The target is a type II toxin-antitoxin system HicB family antitoxin from Porphyromonas.

Target sequence: MNTITAHIEGTKSKGFAIYANAFDSVIATDGKTVAEAQANFREAIETTALSYEETGDNDIAQALREAEVEYIYDVSALFSLFKDINASQFIKRTSISNETLRQWRAGQKVPKHRLQEVESAIHQLAEELRAVRLR

Starting binder sequence: DEEVVKELAEELKKTEDLDEAKRYFPEAMREAREIVEKGGLSAELAKIINEVRKFYRRVLRKAKKR

Here is the predicted structure of the unmutated complex.
Amino acid sequence: MNTITAHIEGTKSKGFAIYANAFDSVIATDGKTVAEAQANFREAIETTALSYEETGDNDIAQALREAEVEYIYDVSALFSLFKDINASQFIKRTSISNETLRQWRAGQKVPKHRLQEVESAIHQLAEELRAVRLR
Amino acid sequence: DEEVVKELAEELKKTEDLDEAKRYFPEAMREAREIVEKGGLSAELAKIINEVRKFYRRVLRKAKKR
Repeated sequence: MNTITAHIEGTKSKGFAIYANAFDSVIATDGKTVAEAQANFREAIETTALSYEETGDNDIAQALREAEVEYIYDVSALFSLFKDINASQFIKRTSISNETLRQWRAGQKVPKHRLQEVESAIHQLAEELRAVRLR
Repeated sequence: DEEVVKELAEELKKTEDLDEAKRYFPEAMREAREIVEKGGLSAELAKIINEVRKFYRRVLRKAKKR
């Protein structure tokens, strides 16, 4: 395993959860900020590696320690991370309804092409913000 | 099925023996992975997983002192 794909989700407590599946284990943690959750996640990787060592699976432990981590945000984390963005107003930039967005924020899976639509809308907003001049 | 992970977490919290902890921790993580693969990660399951990991880390630290 050369890459651990870690999913960042928003939590009801307005923090973040991170999880990944690795071998026959799950690695999960949380934090009040993304940075805190990411630091805790790296500690969780080491704990998982130590567990594999204790059961004699040293190759797995080494693979976990050497793996690169790729973080992927879900939609729930997006609006928890960027609280300056009003989710119901933002979604008007897309073809997605507020009801659909509410279901996604509650944990319903998001189709890949819809994720791409949300991501594109975020990038367009970023370009608009960068272009702002105050006079 | 979250109940199975919860029971394993309770057993891990009760144990002070490294050998028992080494059995409980990977078993709890394997059960949790099966739940996540079938239905995704819930906030409650994430908290349980994190607690189990922290407790296991403490047991490992105690064992290093021996």

Every structure and binding outcome described here was computed, and none was measured in an experiment.

The first variant combined the binder mutations K22->Y, P26->Y and N50->M. K22 had formed a salt bridge with target E54, P26 had grazed target S51 and T55, and N50 had hydrogen-bonded to target T29 and D30. The variant scored below the starting design and could not be placed reliably on the target. Lost polar contacts or added bulk may have been responsible, but no single mutation could be blamed.

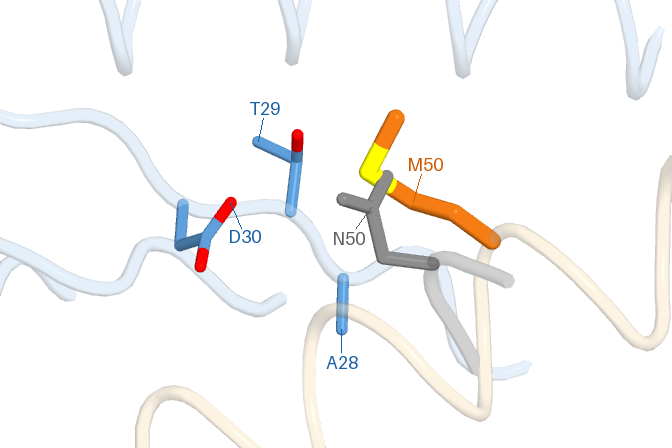
N50->M is shown with target A28, T29 and D30; in the close-ups, the old side chain is gray, the new one orange and the target's residues blue. These views use one predicted model apiece and draw its polar contacts as dashes; the text counts only contacts that most of the models share.

P26->Q, on its own, replaced the proline in binder helix 2 that lightly touched target S51 and T55. It was predicted to weaken binding, and no dependable bound arrangement emerged. Since tyrosine had also appeared here in a losing variant, the site may favor a compact residue or proline's particular backbone shape.

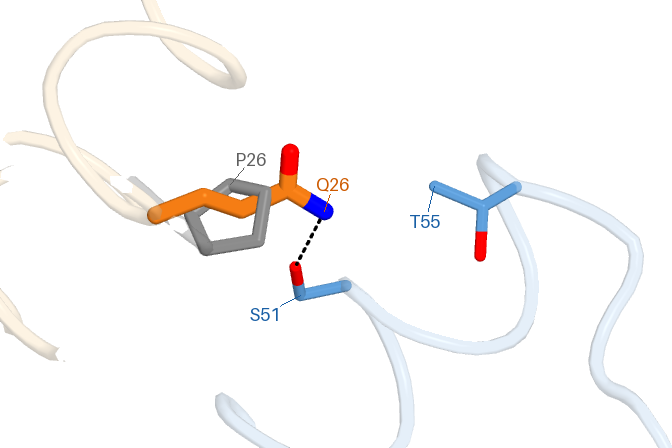
P26->Q is shown with target S51 and T55.

Next came E37->R, K47->F and Y56->F together. Binder E37 had brushed target N21, K47 had no lasting target contact, and Y56 had rested against target T47 and S51. The combination was predicted to destabilize the complex. Its position on the target was uncertain, leaving no contacts to explain the result.

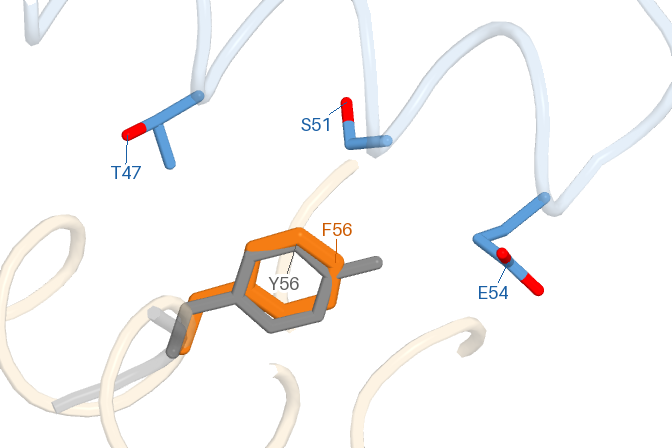
Y56->F is shown with target T47, S51 and E54.

R53->N shortened a helix 3 residue that had hydrogen-bonded to target T29 and lain against A44 and T47. This variant was inferior by the score and lacked a trustworthy binding geometry. Arginine offers a long nonpolar stem and a hydrogen-bonding tip, and asparagine was probably too short to reach both the target's strand and its helix.

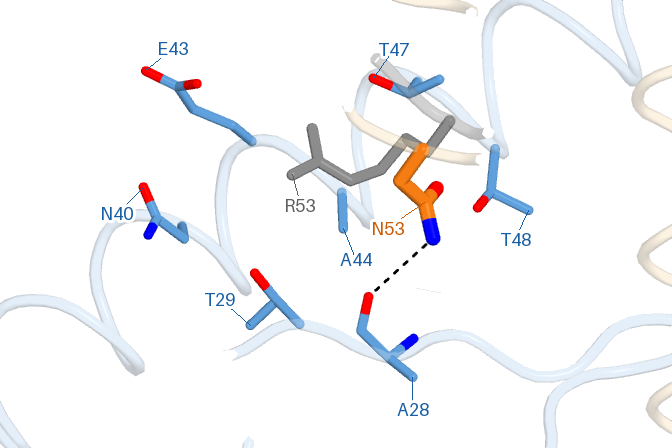
R53->N is shown with target A28, T29, N40, E43, A44, T47 and T48.

R30->K exchanged one positive side chain for another where the binder formed a salt bridge with target D24. Predicted binding was essentially unchanged, and the starting sequence remained the working design. The lysine only skimmed D24, suggesting that this salt bridge contributed little.

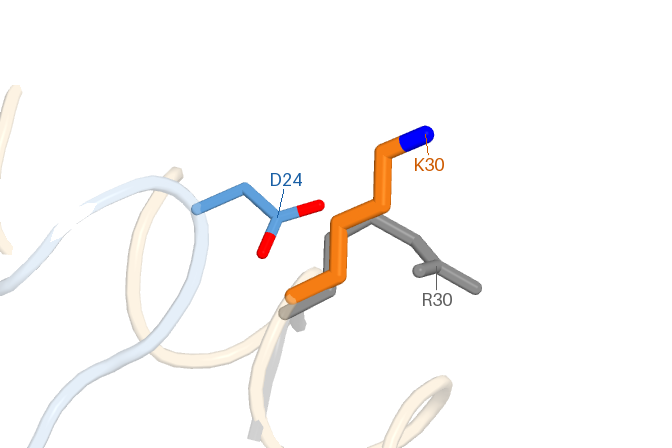
R30->K is shown with target D24.

N50->Y put an aromatic ring in place of the helix 3 asparagine that hydrogen-bonded to target T29 and D30. The variant was predicted to bind worse, with no reliable placement on the target. Together with the earlier methionine variant, this suggested that a small polar residue suited the position better than a large, more hydrophobic one.

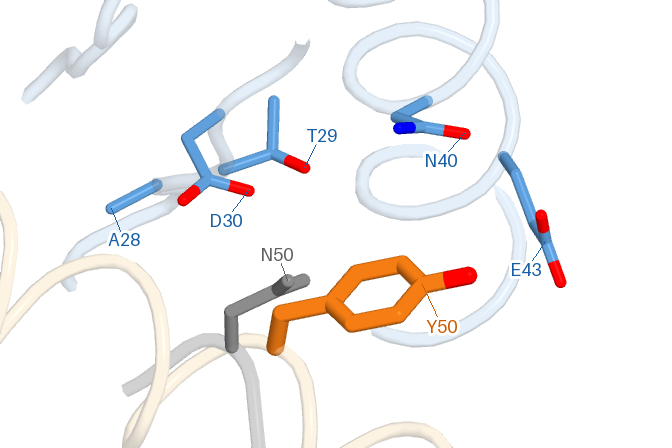
N50->Y is shown with target A28, T29, D30, N40 and E43.

A32->G, R33->K and E51->I were then introduced together. Binder A32 had grazed target V26, and E51 had made no steady contact. R33 had lain across target N21, F23, D24 and S25, hydrogen-bonding to the backbone of F23 and S25. The variant scored far above the starting sequence and became the working design, carrying all three mutations forward.

K33 kept the hydrogen bond to F23 and packed against N21, D24, S25 and V26, while G32 still only grazed V26 and I51 had no stable target contact. Elsewhere, binder M29 gained a backbone-to-backbone hydrogen bond with target V26, and binder F25 reached target T47, although the salt bridge from binder K22 to target E54 disappeared. Smaller residues at 32 and 33 may have let helix 2 settle closer to the target's strand, but the credit could not be divided among the mutations.

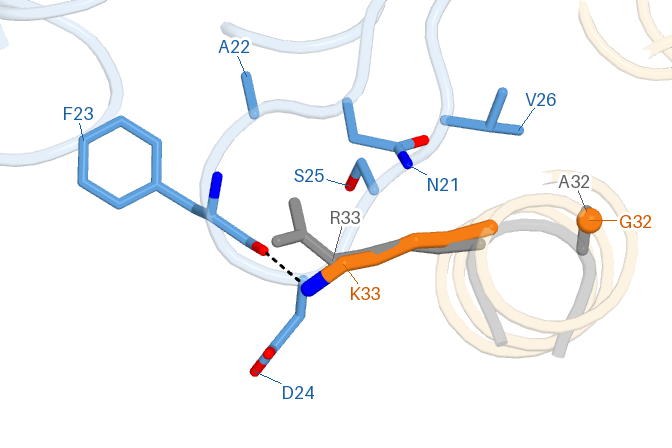
R33->K and A32->G are shown with target N21, A22, F23, D24, S25 and V26.

A46->L enlarged a helix 3 residue that had only just reached target A17 and T29. It was predicted to stabilize the complex and joined the working design. The leucine packed against target A28, T29 and D30, probably filling space over the strand that alanine's methyl group had left empty.

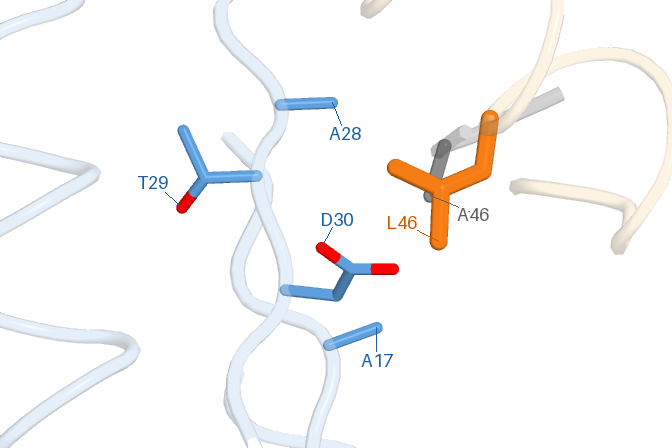
A46->L is shown with target A17, A28, T29 and D30.

V52->A trimmed a helix 3 residue with no persistent target contact. The variant scored level with the working design and was not kept. Alanine likewise made no steady contact, and the accompanying loss of packing between binder F25 and target T47 had no evident cost.

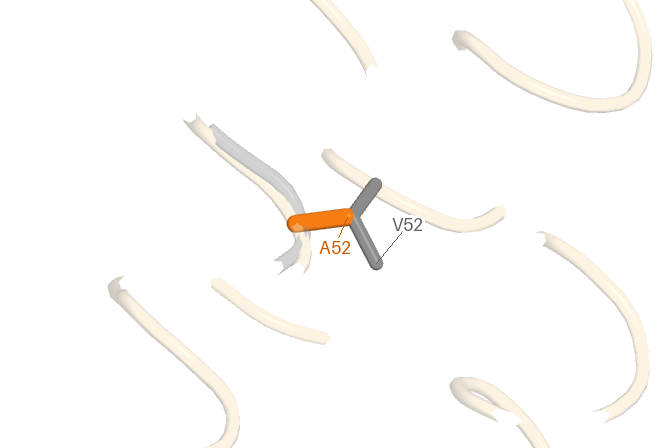
V52->A is shown, with no target residue close enough to be drawn.

R30->S removed the charge from a binder residue that by now only brushed target D24. It was predicted neither to strengthen nor to weaken binding, so arginine stayed. Serine did hydrogen-bond to D24, but as with lysine, changing this contact made little difference. Polar contacts at an interface often yield little because they replace similar contacts with water.

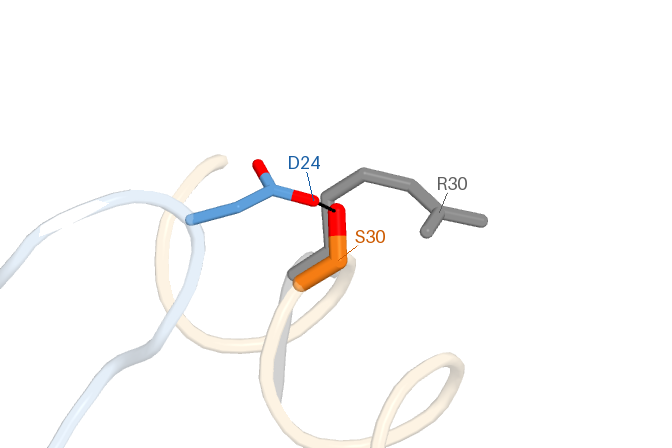
R30->S is shown with target D24.

L46->Y enlarged the binder leucine that sat on target A28, T29 and D30. The variant was predicted to bind worse, and leucine was retained. Tyrosine kept the D30 contact but lay against T11 and A17 instead of A28 and T29. Target A28 also lost its packing with binder L41 and its backbone hydrogen bond with binder R53. Hydrogen bonds gained from binder N50 to target D30 and from R53 to target T29 did not compensate. The likely lesson was one of fit: alanine underfilled this site, whereas tyrosine was too large to sit over A28.

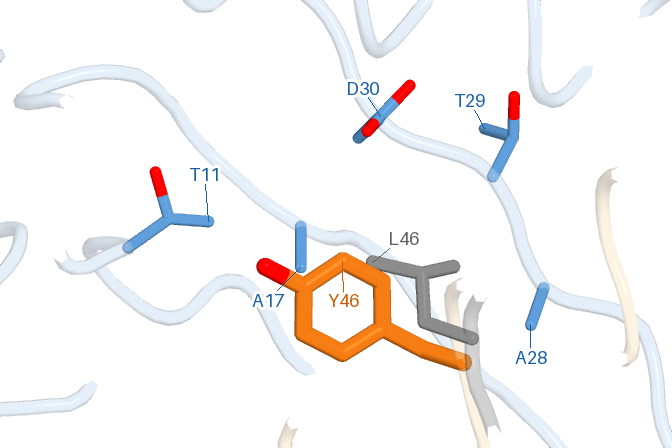
L46->Y is shown with target T11, A17, A28, T29 and D30.

R57->K altered a helix 3 arginine that formed a salt bridge with target E43 and both packed against and hydrogen-bonded to target T47. The score hardly moved, and the mutation was not adopted. Lysine preserved the salt bridge and the packing, so the missing hydrogen bond appeared dispensable.

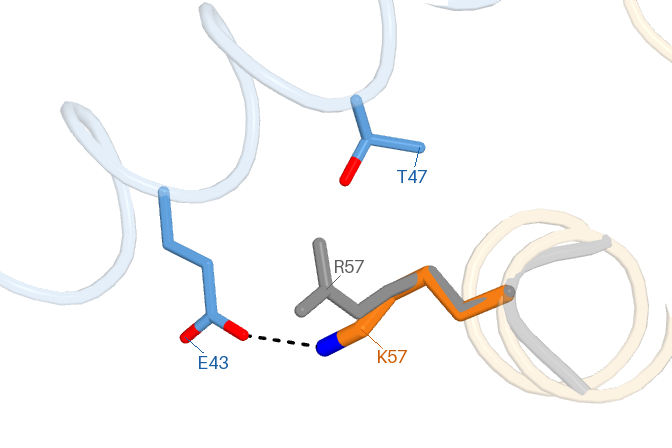
R57->K is shown with target E43 and T47.

Y56->F, now alone, removed the hydroxyl from the binder ring resting on target T47 and S51. It was predicted to bind about as well as the working design, which stayed as it was. Phenylalanine made the same contacts, implying that the hydroxyl was unnecessary. This pointed toward E37->R or K47->F in the earlier loss, though that variant had been built on a different background.

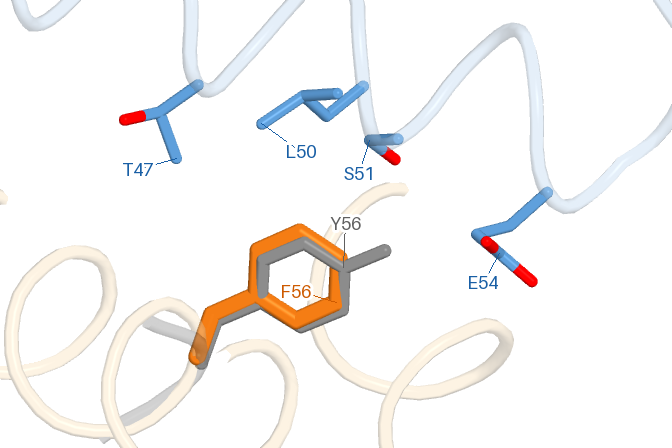
Y56->F is shown with target T47, L50, S51 and E54.

R57->N placed a short, neutral side chain where the binder's arginine engaged target E43 and T47. The variant was neither superior nor inferior by the score and was set aside. Asparagine lost the salt bridge but still packed against and hydrogen-bonded to T47. Thus neither polar interaction seemed essential alone, and packing on T47 was what all three residues tried here shared.

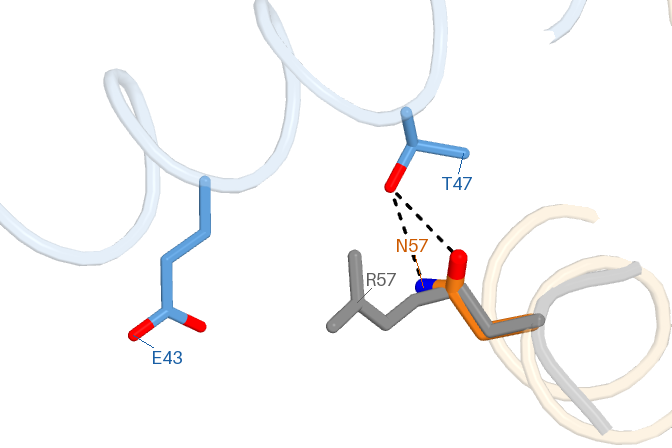
R57->N is shown with target E43 and T47.

Another variant joined L18->V, R30->K and V36->S. In the working design, L18 leaned on target E54, R30 skimmed target D24, and V36 packed against target Y19. These mutations were predicted to destabilize the complex and were dropped.

V18 lost steady contact, K30 still skimmed D24, and S36 traded the Y19 packing for a hydrogen bond to target N21. Binder L41 and L46 both left target A28, and L46 also left T29. Several gains, including L46 packing on Y19 and a restored salt bridge from binder K22 to E54, did not make up the difference. Because R30->K had been neutral earlier, lost nonpolar packing at 18 or 36 was the likelier cause, although neither was tested alone.

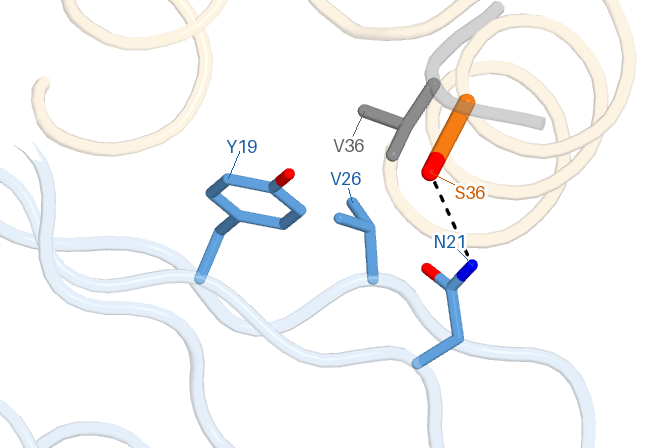
V36->S is shown with target Y19, N21 and V26.

E10->Q, Y56->F and L60->V were also tried as a group. Binder E10 had no lasting contact, Y56 lay on target T47 and S51, and L60 lay on target L50. The predicted stability of the complex stayed about the same, and none was carried forward. Neither Q10 nor V60 touched the target consistently, but F56 added a contact with L50, and binder F25 gained one with target T48. The new packing may have offset the loss, or L60 may simply have mattered little.

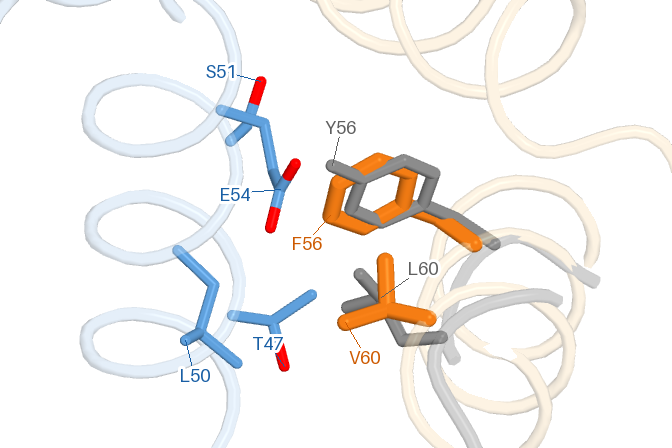
Y56->F and L60->V are shown with target T47, L50, S51 and E54.

E37->D shortened an acidic helix 2 residue that barely reached target N21. The variant scored on a par with the working design and did not replace it. Aspartate hydrogen-bonded to N21, while binder K33 lost its hydrogen bond to the backbone of target F23, possibly an even trade.

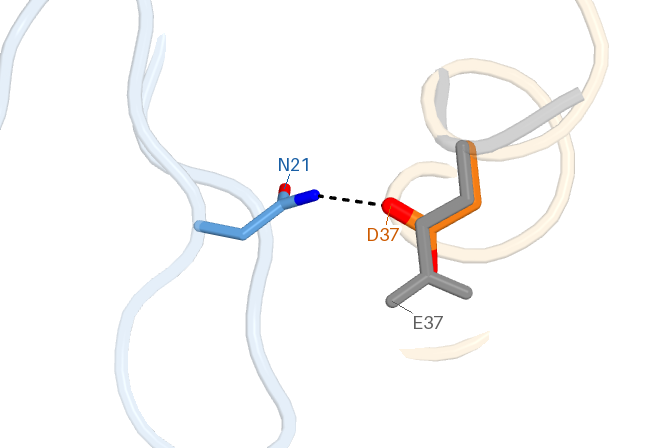
E37->D is shown with target N21.

L60->A cut back the helix 3 leucine that packed against target L50. Predicted binding again held steady, and the working design was unchanged. Alanine made no consistent target contact. Since the valine variant had also been neutral, this contact near the end of the helix was probably peripheral.

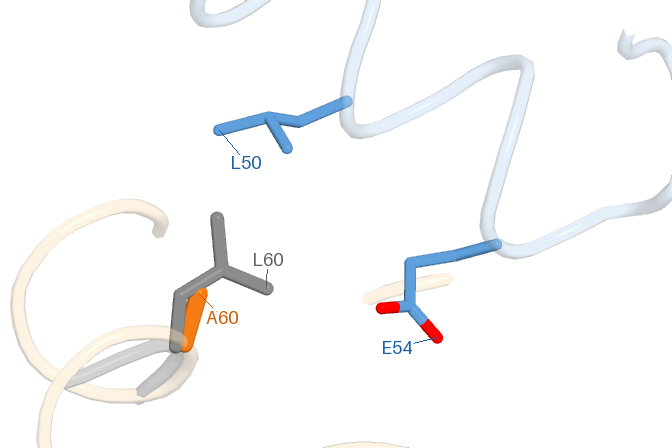
L60->A is shown with target L50 and E54.

The best design overall therefore carried A32->G, R33->K, A46->L and E51->I. It was predicted to bind far better than the starting design, and its interface was modelled with confidence.

Final binder sequence: DEEVVKELAEELKKTEDLDEAKRYFPEAMREGKEIVEKGGLSAELLKIINIVRKFYRRVLRKAKKR

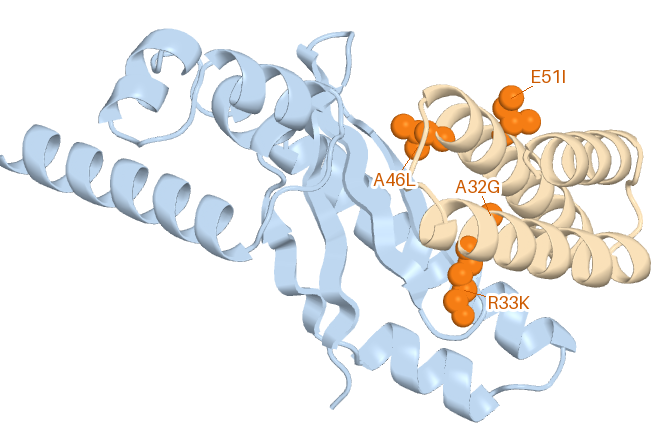
The whole final complex is shown with the target pale blue, the binder pale orange and the side chains that differ from the start as orange spheres.

Taken together, the predictions favored a binder that closely covered the target's strand from S25 to D30 and the neighboring Y19. A medium-sized aliphatic side chain suited binder position 46, with L41 and I49 joining it around target A28 and V36 resting on Y19. Binder M29 met the backbone of target V26, and K33 lay along the F23–D24 loop, forming a salt bridge with D24 in the final model. The largest predicted gain came from K33, G32 and I51 as a set.

Against the target's helix, the predictions favored the long arginine at binder position 53, which linked target A28 to A44 and T47, and accepted either tyrosine or phenylalanine at 56, over T47 and S51. Binder positions 30, 52, 57 and 60 tolerated the substitutions tried. The changes to avoid, by the same predictions, were tyrosine at 46, a bulky residue at 50, shortening R53, replacing P26, and shrinking L18 and V36 together. Extra hydrogen bonds and salt bridges did not make up for disturbed packing over target A28.